The surface this minibinder covers on its target, a cysteine hydrolase from Erwiniaceae, is made largely of loops, with helices alongside. Acidic side chains lie there among aromatic and other nonpolar ones.

Target sequence: MTTLSATASQAPSIRTMSGATAINQLTANETALIVIDIQNEYFDGKMPIADGMKVLEQSRKLVDFAHAHAMPVFFVRHEGPADGPLFAKDHFLSEFHPELLPVEGDITITKPTPSSFVGTDLDAQLKAKGIKTLIVCGLMTHMCVSSTARDAVPLGYEVIIPQDATATRSLATWDNNVVDSKDLQRAALAAVADVFAEIKTTQQVLDLPVSR

Starting binder, 93 residues: GFDGFDFSGLSRKERERKERRLYKFYKRARNRLQRYLATEGYSPFNEYQRIFINWFRKNGEDYFEEYLRNPEAESEIIRRLLEEFLEYLRRRQ

The two are predicted to dock like this:
Amino acid sequence: MTTLSATASQAPSIRTMSGATAINQLTANETALIVIDIQNEYFDGKMPIADGMKVLEQSRKLVDFAHAHAMPVFFVRHEGPADGPLFAKDHFLSEFHPELLPVEGDITITKPTPSSFVGTDLDAQLKAKGIKTLIVCGLMTHMCVSSTARDAVPLGYEVIIPQDATATRSLATWDNNVVDSKDLQRAALAAVADVFAEIKTTQQVLDLPVSR
Amino acid sequence: GFDGFDFSGLSRKERERKERRLYKFYKRARNRLQRYLATEGYSPFNEYQRIFINWFRKNGEDYFEEYLRNPEAESEIIRRLLEEFLEYLRRRQ
Repeated sequence: MTTLSATASQAPSIRTMSGATAINQLTANETALIVIDIQNEYFDGKMPIADGMKVLEQSRKLVDFAHAHAMPVFFVRHEGPADGPLFAKDHFLSEFHPELLPVEGDITITKPTPSSFVGTDLDAQLKAKGIKTLIVCGLMTHMCVSSTARDAVPLGYEVIIPQDATATRSLATWDNNVVDSKDLQRAALAAVADVFAEIKTTQQVLDLPVSR
Repeated sequence: GFDGFDFSGLSRKERERKERRLYKFYKRARNRLQRYLATEGYSPFNEYQRIFINWFRKNGEDYFEEYLRNPEAESEIIRRLLEEFLEYLRRRQ
């Protein structure tokens, strides 16, 4: 280790203190891409994400990368009750955004809760394919992306989050204020990176050496 | 969204219904295109998918309106839509 930033040295993650090293390569037959919740609710619905199209574009690059290396791609969608307020079953708003749809060979996972692992067969499918590393992108950083990473690590996966292929929104706080989306994005990424993920940019992921 | 399509004059519920039908119509057309291109050796499909959604937003409305008037003819309507798109692709090259 030749260099650490002064900031990283002053407030290191638990991963760093525990001796984790950076992920500097991918093994194609042990890596999967998880594309989380790029659904119409975040574009045309009740929870618009200002950076949503940017996330879609970076996620598209990751999908192309995964396909080029024969890595499995899992498209995850959240689905609420048909009469519910958000992500309603059988409603346009719960469908994937039409500019990034699964192709033949991609796997769709429908989930009832924020974590992609809860109430789904995602873990079983990943284990059957011998997957050990997950690239996790999509929406929202603090919610479904975070909860998925937090469940993945105890299940034995290494997690990479391409930070520019994730986004969130501003939220009202318990004390009648608002946390801005940029602050929430930064805080959510820092929090999940403490134990549960290595943060990269999409380009850094695309530039990783890929073996076999 | 399908921003180029006319939703004017619709109630909220009418717009939601039309959007759902439009999304499903697009998806069926796109899936048929994917099958055709795979048969012809045009892989990976992702690049053609991006071209197709952009083209469909500009050119698909008349086909969708025809489908709304005659849902039973969907397969034939999609066939003609895709013939036009494939001609567009050839001209791009």

The structures are computed rather than measured, so every effect on binding is a prediction. Each variant mutates the binder that is the running best, initially the starting design.

Q: The starting design has no reliable placement on the target, so its contacts are unknown. In which direction does methionine in place of Gln34, in helix 1, push binding?

A: Downward, by prediction. The placement stays uncertain, leaving no contacts to explain the drop.

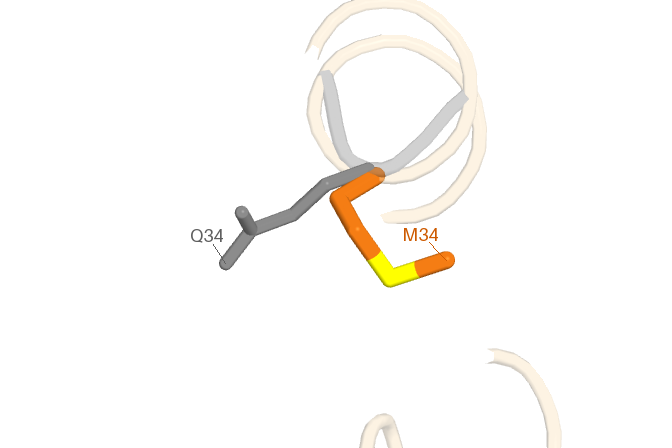
Methionine (orange) in place of Gln34 (gray), with the old binder laid onto the new pose and no target residues (blue elsewhere) drawn. Only one of the repeated predictions is pictured each time, with dashes for its possible hydrogen bonds; the discussion ignores those that don't recur across predictions.

Q: True or false: methionine in place of Arg20 (helix 1) plus aspartate in place of Arg50 (helix 2), both without known contacts, changes binding very little.

A: False; predicted binding deteriorates. The pose is again unreliable, and neither mutation can be blamed individually.

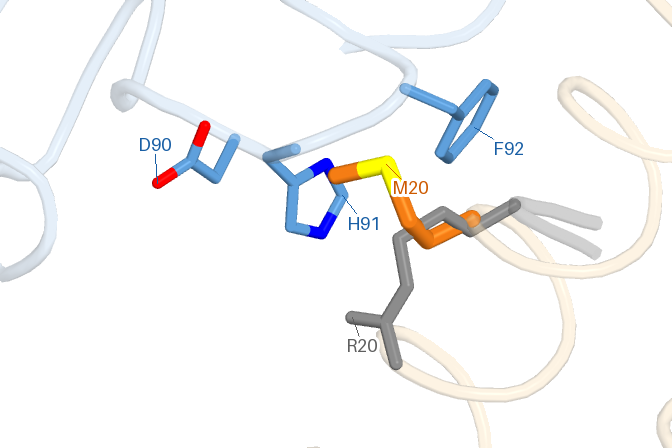
Methionine in place of Arg20, with target Asp90, His91 and Phe92.

Q: Is the variant with arginine in place of Ala38, a helix 1 residue with no known partner, worse at binding than the running best?

A: No, it is predicted to be better and becomes the running best. Arg38 forms a salt bridge with target Glu104, which probably helps anchor the binder.

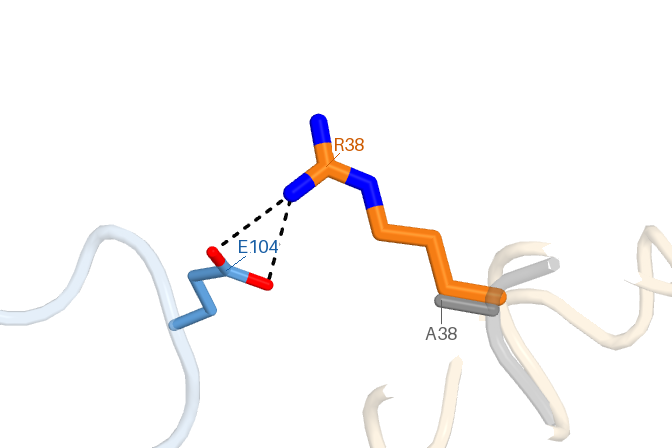
Arginine in place of Ala38, with target Glu104.

Q: Binder Glu16 (helix 1) rests on target His91, while Arg57 (helix 2) packs and forms a salt bridge with target Glu99. Is binding impaired by lysine in place of each?

A: Yes, severely in the model, and no dependable pose remains. The charge reversal at 16, the loss of arginine's broad charged group at 57, or both could be responsible.

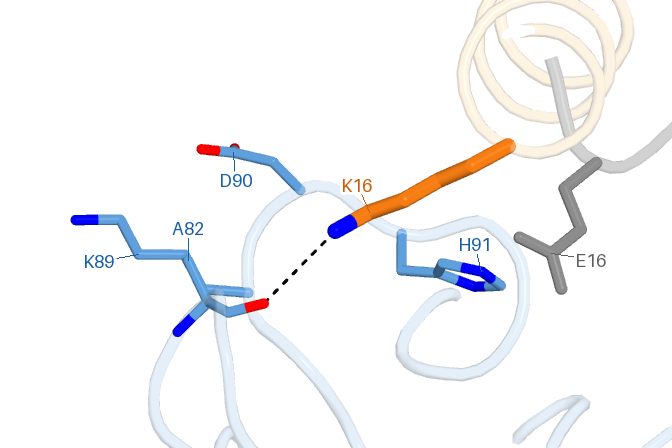
Lysine in place of Glu16, with target Lys89, Asp90 and His91.

Q: Binder Phe2, in a loop, lies against target Pro98, and Gln34 against target Val103. Would methionine in place of Phe2 with leucine in place of Gln34 be a step backward?

A: Yes, predicted binding worsens greatly, and the placement becomes uncertain. Aromatic rings stack well on proline, so losing Phe2 may matter, though this variant cannot separate the mutations.

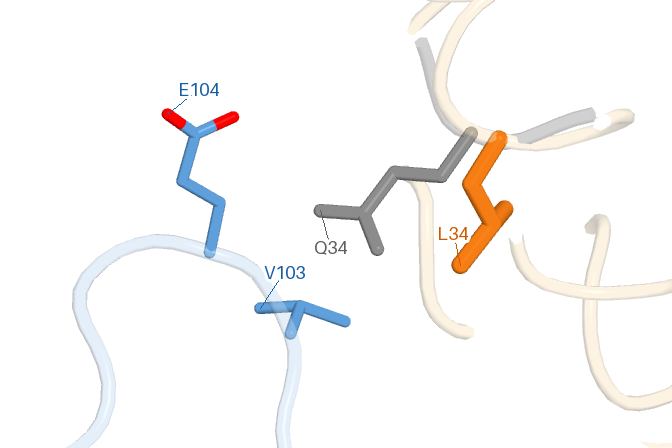
Leucine in place of Gln34, with target Val103 and Glu104.

Q: In which direction does a lone mutation, aspartate in place of Phe2 beside target Pro98, push binding?

A: Steeply downward in the prediction, with no trustworthy pose. A small, charged side chain is probably a poor substitute for a ring against nonpolar proline.

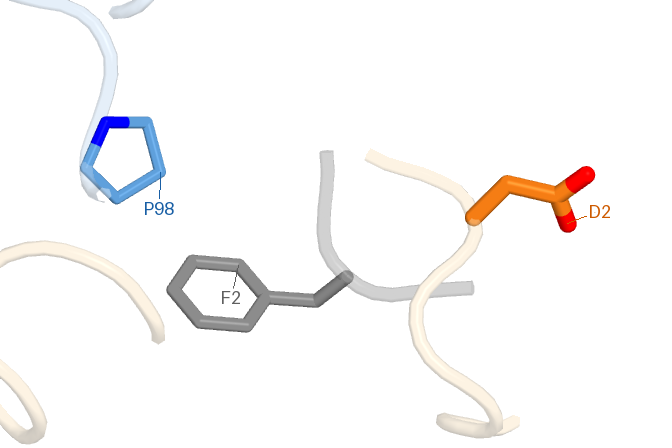
Aspartate in place of Phe2, laid onto the earlier pose, with target Pro98.

Q: In binder helix 1, Tyr26 touches target Pro98 and Gln34 touches target Val103. True or false: phenylalanine in place of Tyr26 with lysine in place of Gln34 changes binding very little.

A: False; computed binding deteriorates sharply, and the binder cannot be placed reliably. The missing hydroxyl or the new charge beside a nonpolar valine could account for it.

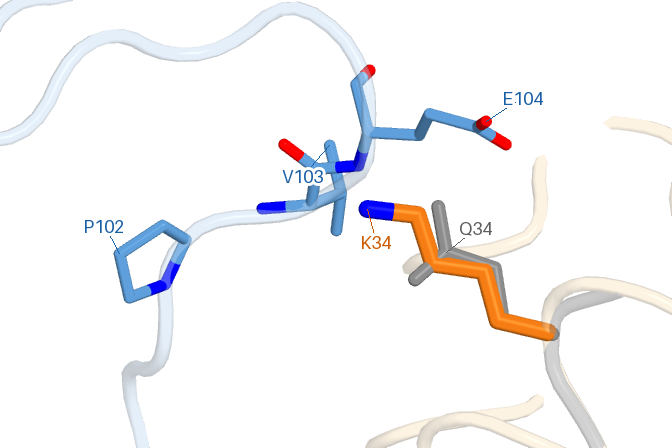
Lysine in place of Gln34, laid onto the earlier pose, with target Pro102, Val103 and Glu104.

Q: Binder Arg20 meets target Asp90 through packing, a salt bridge and a hydrogen bond to its backbone. Asn46 (helix 2) hydrogen-bonds to target Asp64 and His67. Is the variant with tyrosine in place of Arg20 and glycine in place of Asn46 worse than the running best?

A: No, its predicted binding is far better, and both mutations are kept. Tyr20 spreads across target Asp90, His91, Phe92 and Glu95, hydrogen-bonding to the last, while Gly46 only grazes target Arg60 and Asp64. Binder Glu16 and Arg57 stop packing against target His91 and Glu99, respectively. The ring's broad coverage is a plausible cause, but glycine may contribute.

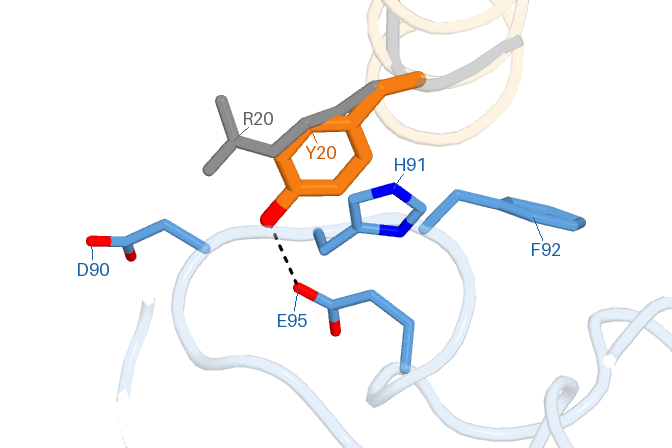
Tyrosine in place of Arg20, with target Asp90, His91, Phe92 and Glu95.

Q: Is binding impaired by leucine in place of Phe45, a helix 2 residue resting on target Val103?

A: Not at all; modelled binding is enhanced, and leucine is carried forward. It merely brushes target Asp64 and Val103, but binder Pro44 now packs against that aspartate and the Gly46 backbone hydrogen-bonds to it. The smaller side chain may let its neighbours settle closer.

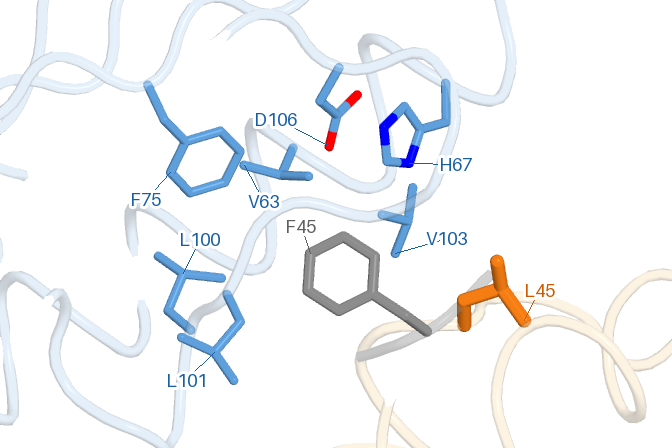
Leucine in place of Phe45, with target residues including Val63, His67 and Val103.

Q: Would asparagine in place of Gln34, which still contacts target Val103, be a step backward?

A: Yes, a large one in predicted binding. Asn34 makes no consistent contact, and the binder sits differently. A side chain both short and polar probably cannot maintain the packing on valine.

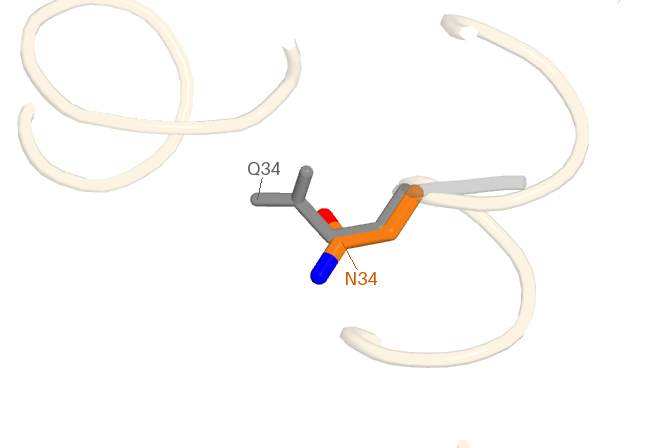
Asparagine in place of Gln34, with the old binder laid onto the new pose.

Q: Binder Glu19 (helix 1) leans on target Phe92. In which direction does valine in its place push binding?

A: Nowhere much; predicted binding stays put, as does the running best. Valine touches the same ring, suggesting that this contact needs no charge.

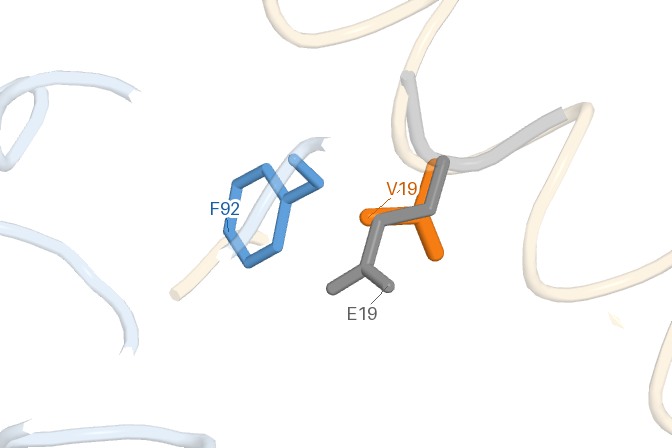
Valine in place of Glu19, with target Phe92.

Q: Binder Arg30 (helix 1) packs against target Leu101 and hydrogen-bonds to the backbone there and at Pro102. Ile53 (helix 2) covers target Pro98 and Glu99. True or false: alanine in place of Arg30 with phenylalanine in place of Ile53 changes binding very little.

A: False; predicted binding improves, making this the running best. Ala30 hardly reaches target Leu101, and Phe53 keeps isoleucine's partners. Binder Phe2 gains contact with target Phe92, Gln49 with target Glu99, and Tyr26 hydrogen-bonds to the backbone of target Pro98, although Arg57 loses its salt bridge. Together the mutations may allow a snugger fit.

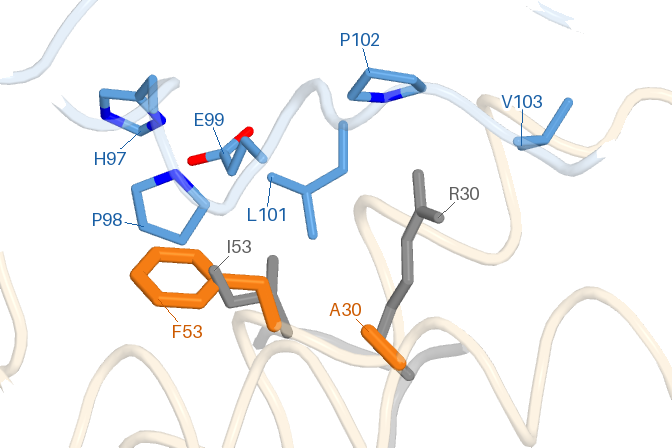
Phenylalanine in place of Ile53 and alanine in place of Arg30, with target residues including Pro98, Glu99 and Leu101.

Q: Binder Glu19 touches target Phe92, and Arg50 lies against the like-charged target Arg60. Is the variant with glycine in place of Glu19 and glutamate in place of Arg50 worse than the running best?

A: Yes, it is predicted to bind worse. Glu50 forms a salt bridge with target Arg60, the Gly46 backbone bonds to that arginine too, and binder Lys27 pairs with target Glu95. However, binder positions 19 and 2 lose target Phe92, Gly1 loses target Asp44, and Gln49 loses target Glu99. Glycine removes packing and can loosen a helix, perhaps outweighing the new charge pairs, but neither mutation is tested alone.

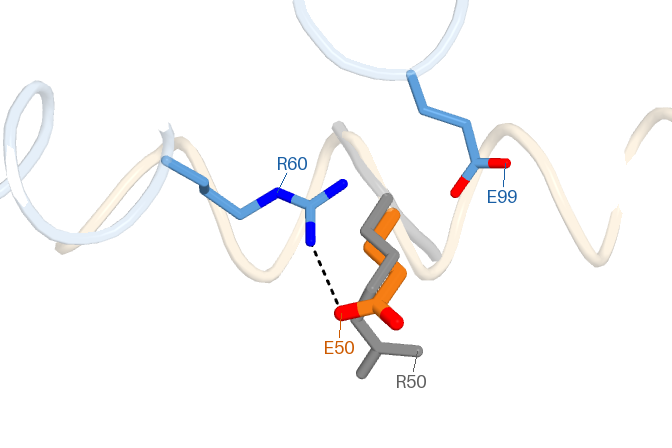
Glutamate in place of Arg50, with target Arg60 and Glu99.

Q: Is binding impaired by isoleucine in place of Gln34, the partner of target Val103?

A: No, it is roughly preserved in the model, and the running best stands. Ile34 keeps the valine contact. The Gly46 backbone gains a hydrogen bond to target Arg60, possibly offsetting binder Gln49's lost packing on target Glu99, Leu100 and Leu101.

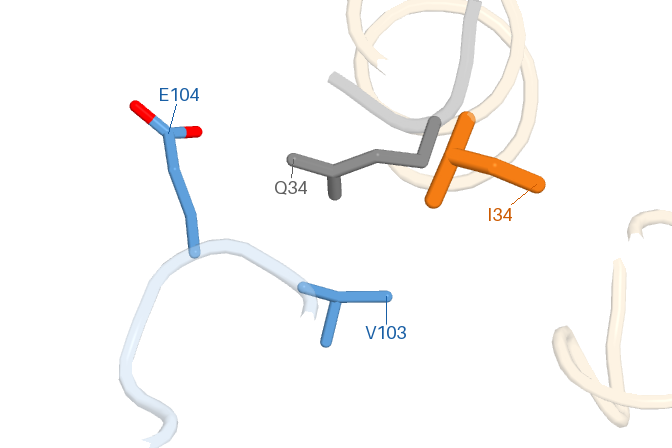
Isoleucine in place of Gln34, with target Val103 and Glu104.

Q: Binder Tyr20 covers target Asp90, His91, Phe92 and Glu95, hydrogen-bonding to the glutamate. Would phenylalanine in its place be a step backward?

A: No, the prediction is more like standing still, and tyrosine stays. Phe20 loses the hydrogen bond and target Phe92 but keeps the other partners, while binder Gly46 and Gln49 change contacts as in the previous variant. The ring seems to matter more than its hydroxyl.

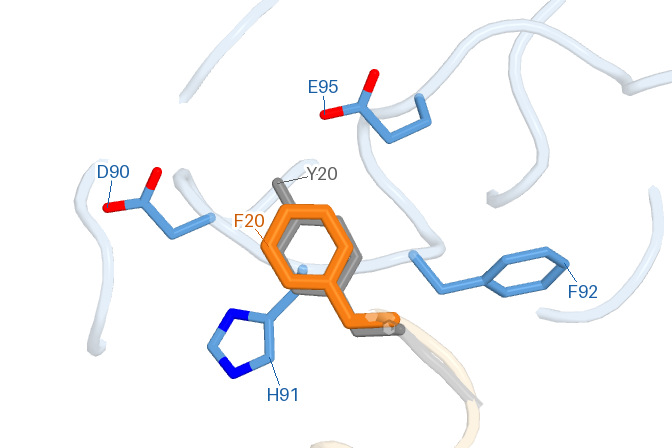
Phenylalanine in place of Tyr20, with target Asp90, His91, Phe92 and Glu95.

The best design overall carries Tyr20, Ala30, Arg38, Leu45, Gly46 and Phe53. It is predicted to bind far better than the start, with a confidently modelled interface.

Its sequence: GFDGFDFSGLSRKERERKEYRLYKFYKRAANRLQRYLRTEGYSPLGEYQRIFFNWFRKNGEDYFEEYLRNPEAESEIIRRLLEEFLEYLRRRQ

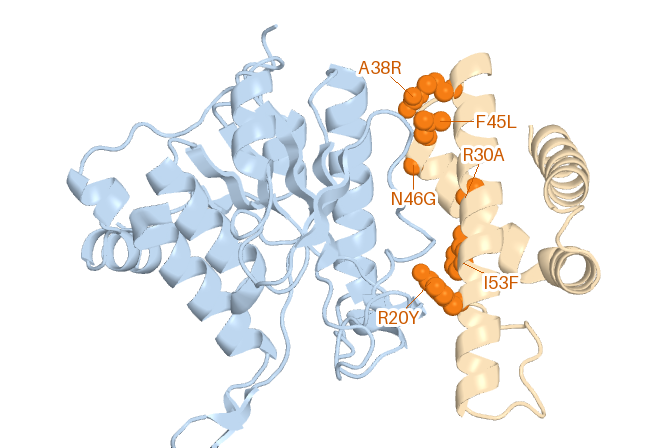
The final complex, with the target pale blue, the binder pale orange and the side chains that differ from the start as orange spheres.

The predictions favor a binder that lays aromatic rings along the target from Asp90 to Glu99. That means tyrosine or phenylalanine at binder position 20, with Phe2, Tyr23, Tyr26 and Phe53 gathered around target Pro98. Further along, they favor glutamine or isoleucine at 34 against target Val103, and arginine at 38 reaching target Glu104, in the final model by packing and a hydrogen bond to its backbone. Binder Gln49 holds the backbone of target Leu101, and either glutamate or valine at 19 serves against target Phe92.

Leucine is preferred to phenylalanine at binder position 45, and small residues fit at 30 and 46, though each arrives with a partner mutation. The predictions argue against aspartate at 2 and asparagine at 34, and less conclusively against methionine at 34, glycine at 19 and lysines at 16 and 57. A new salt bridge is no guarantee of better predicted binding when packing is lost elsewhere.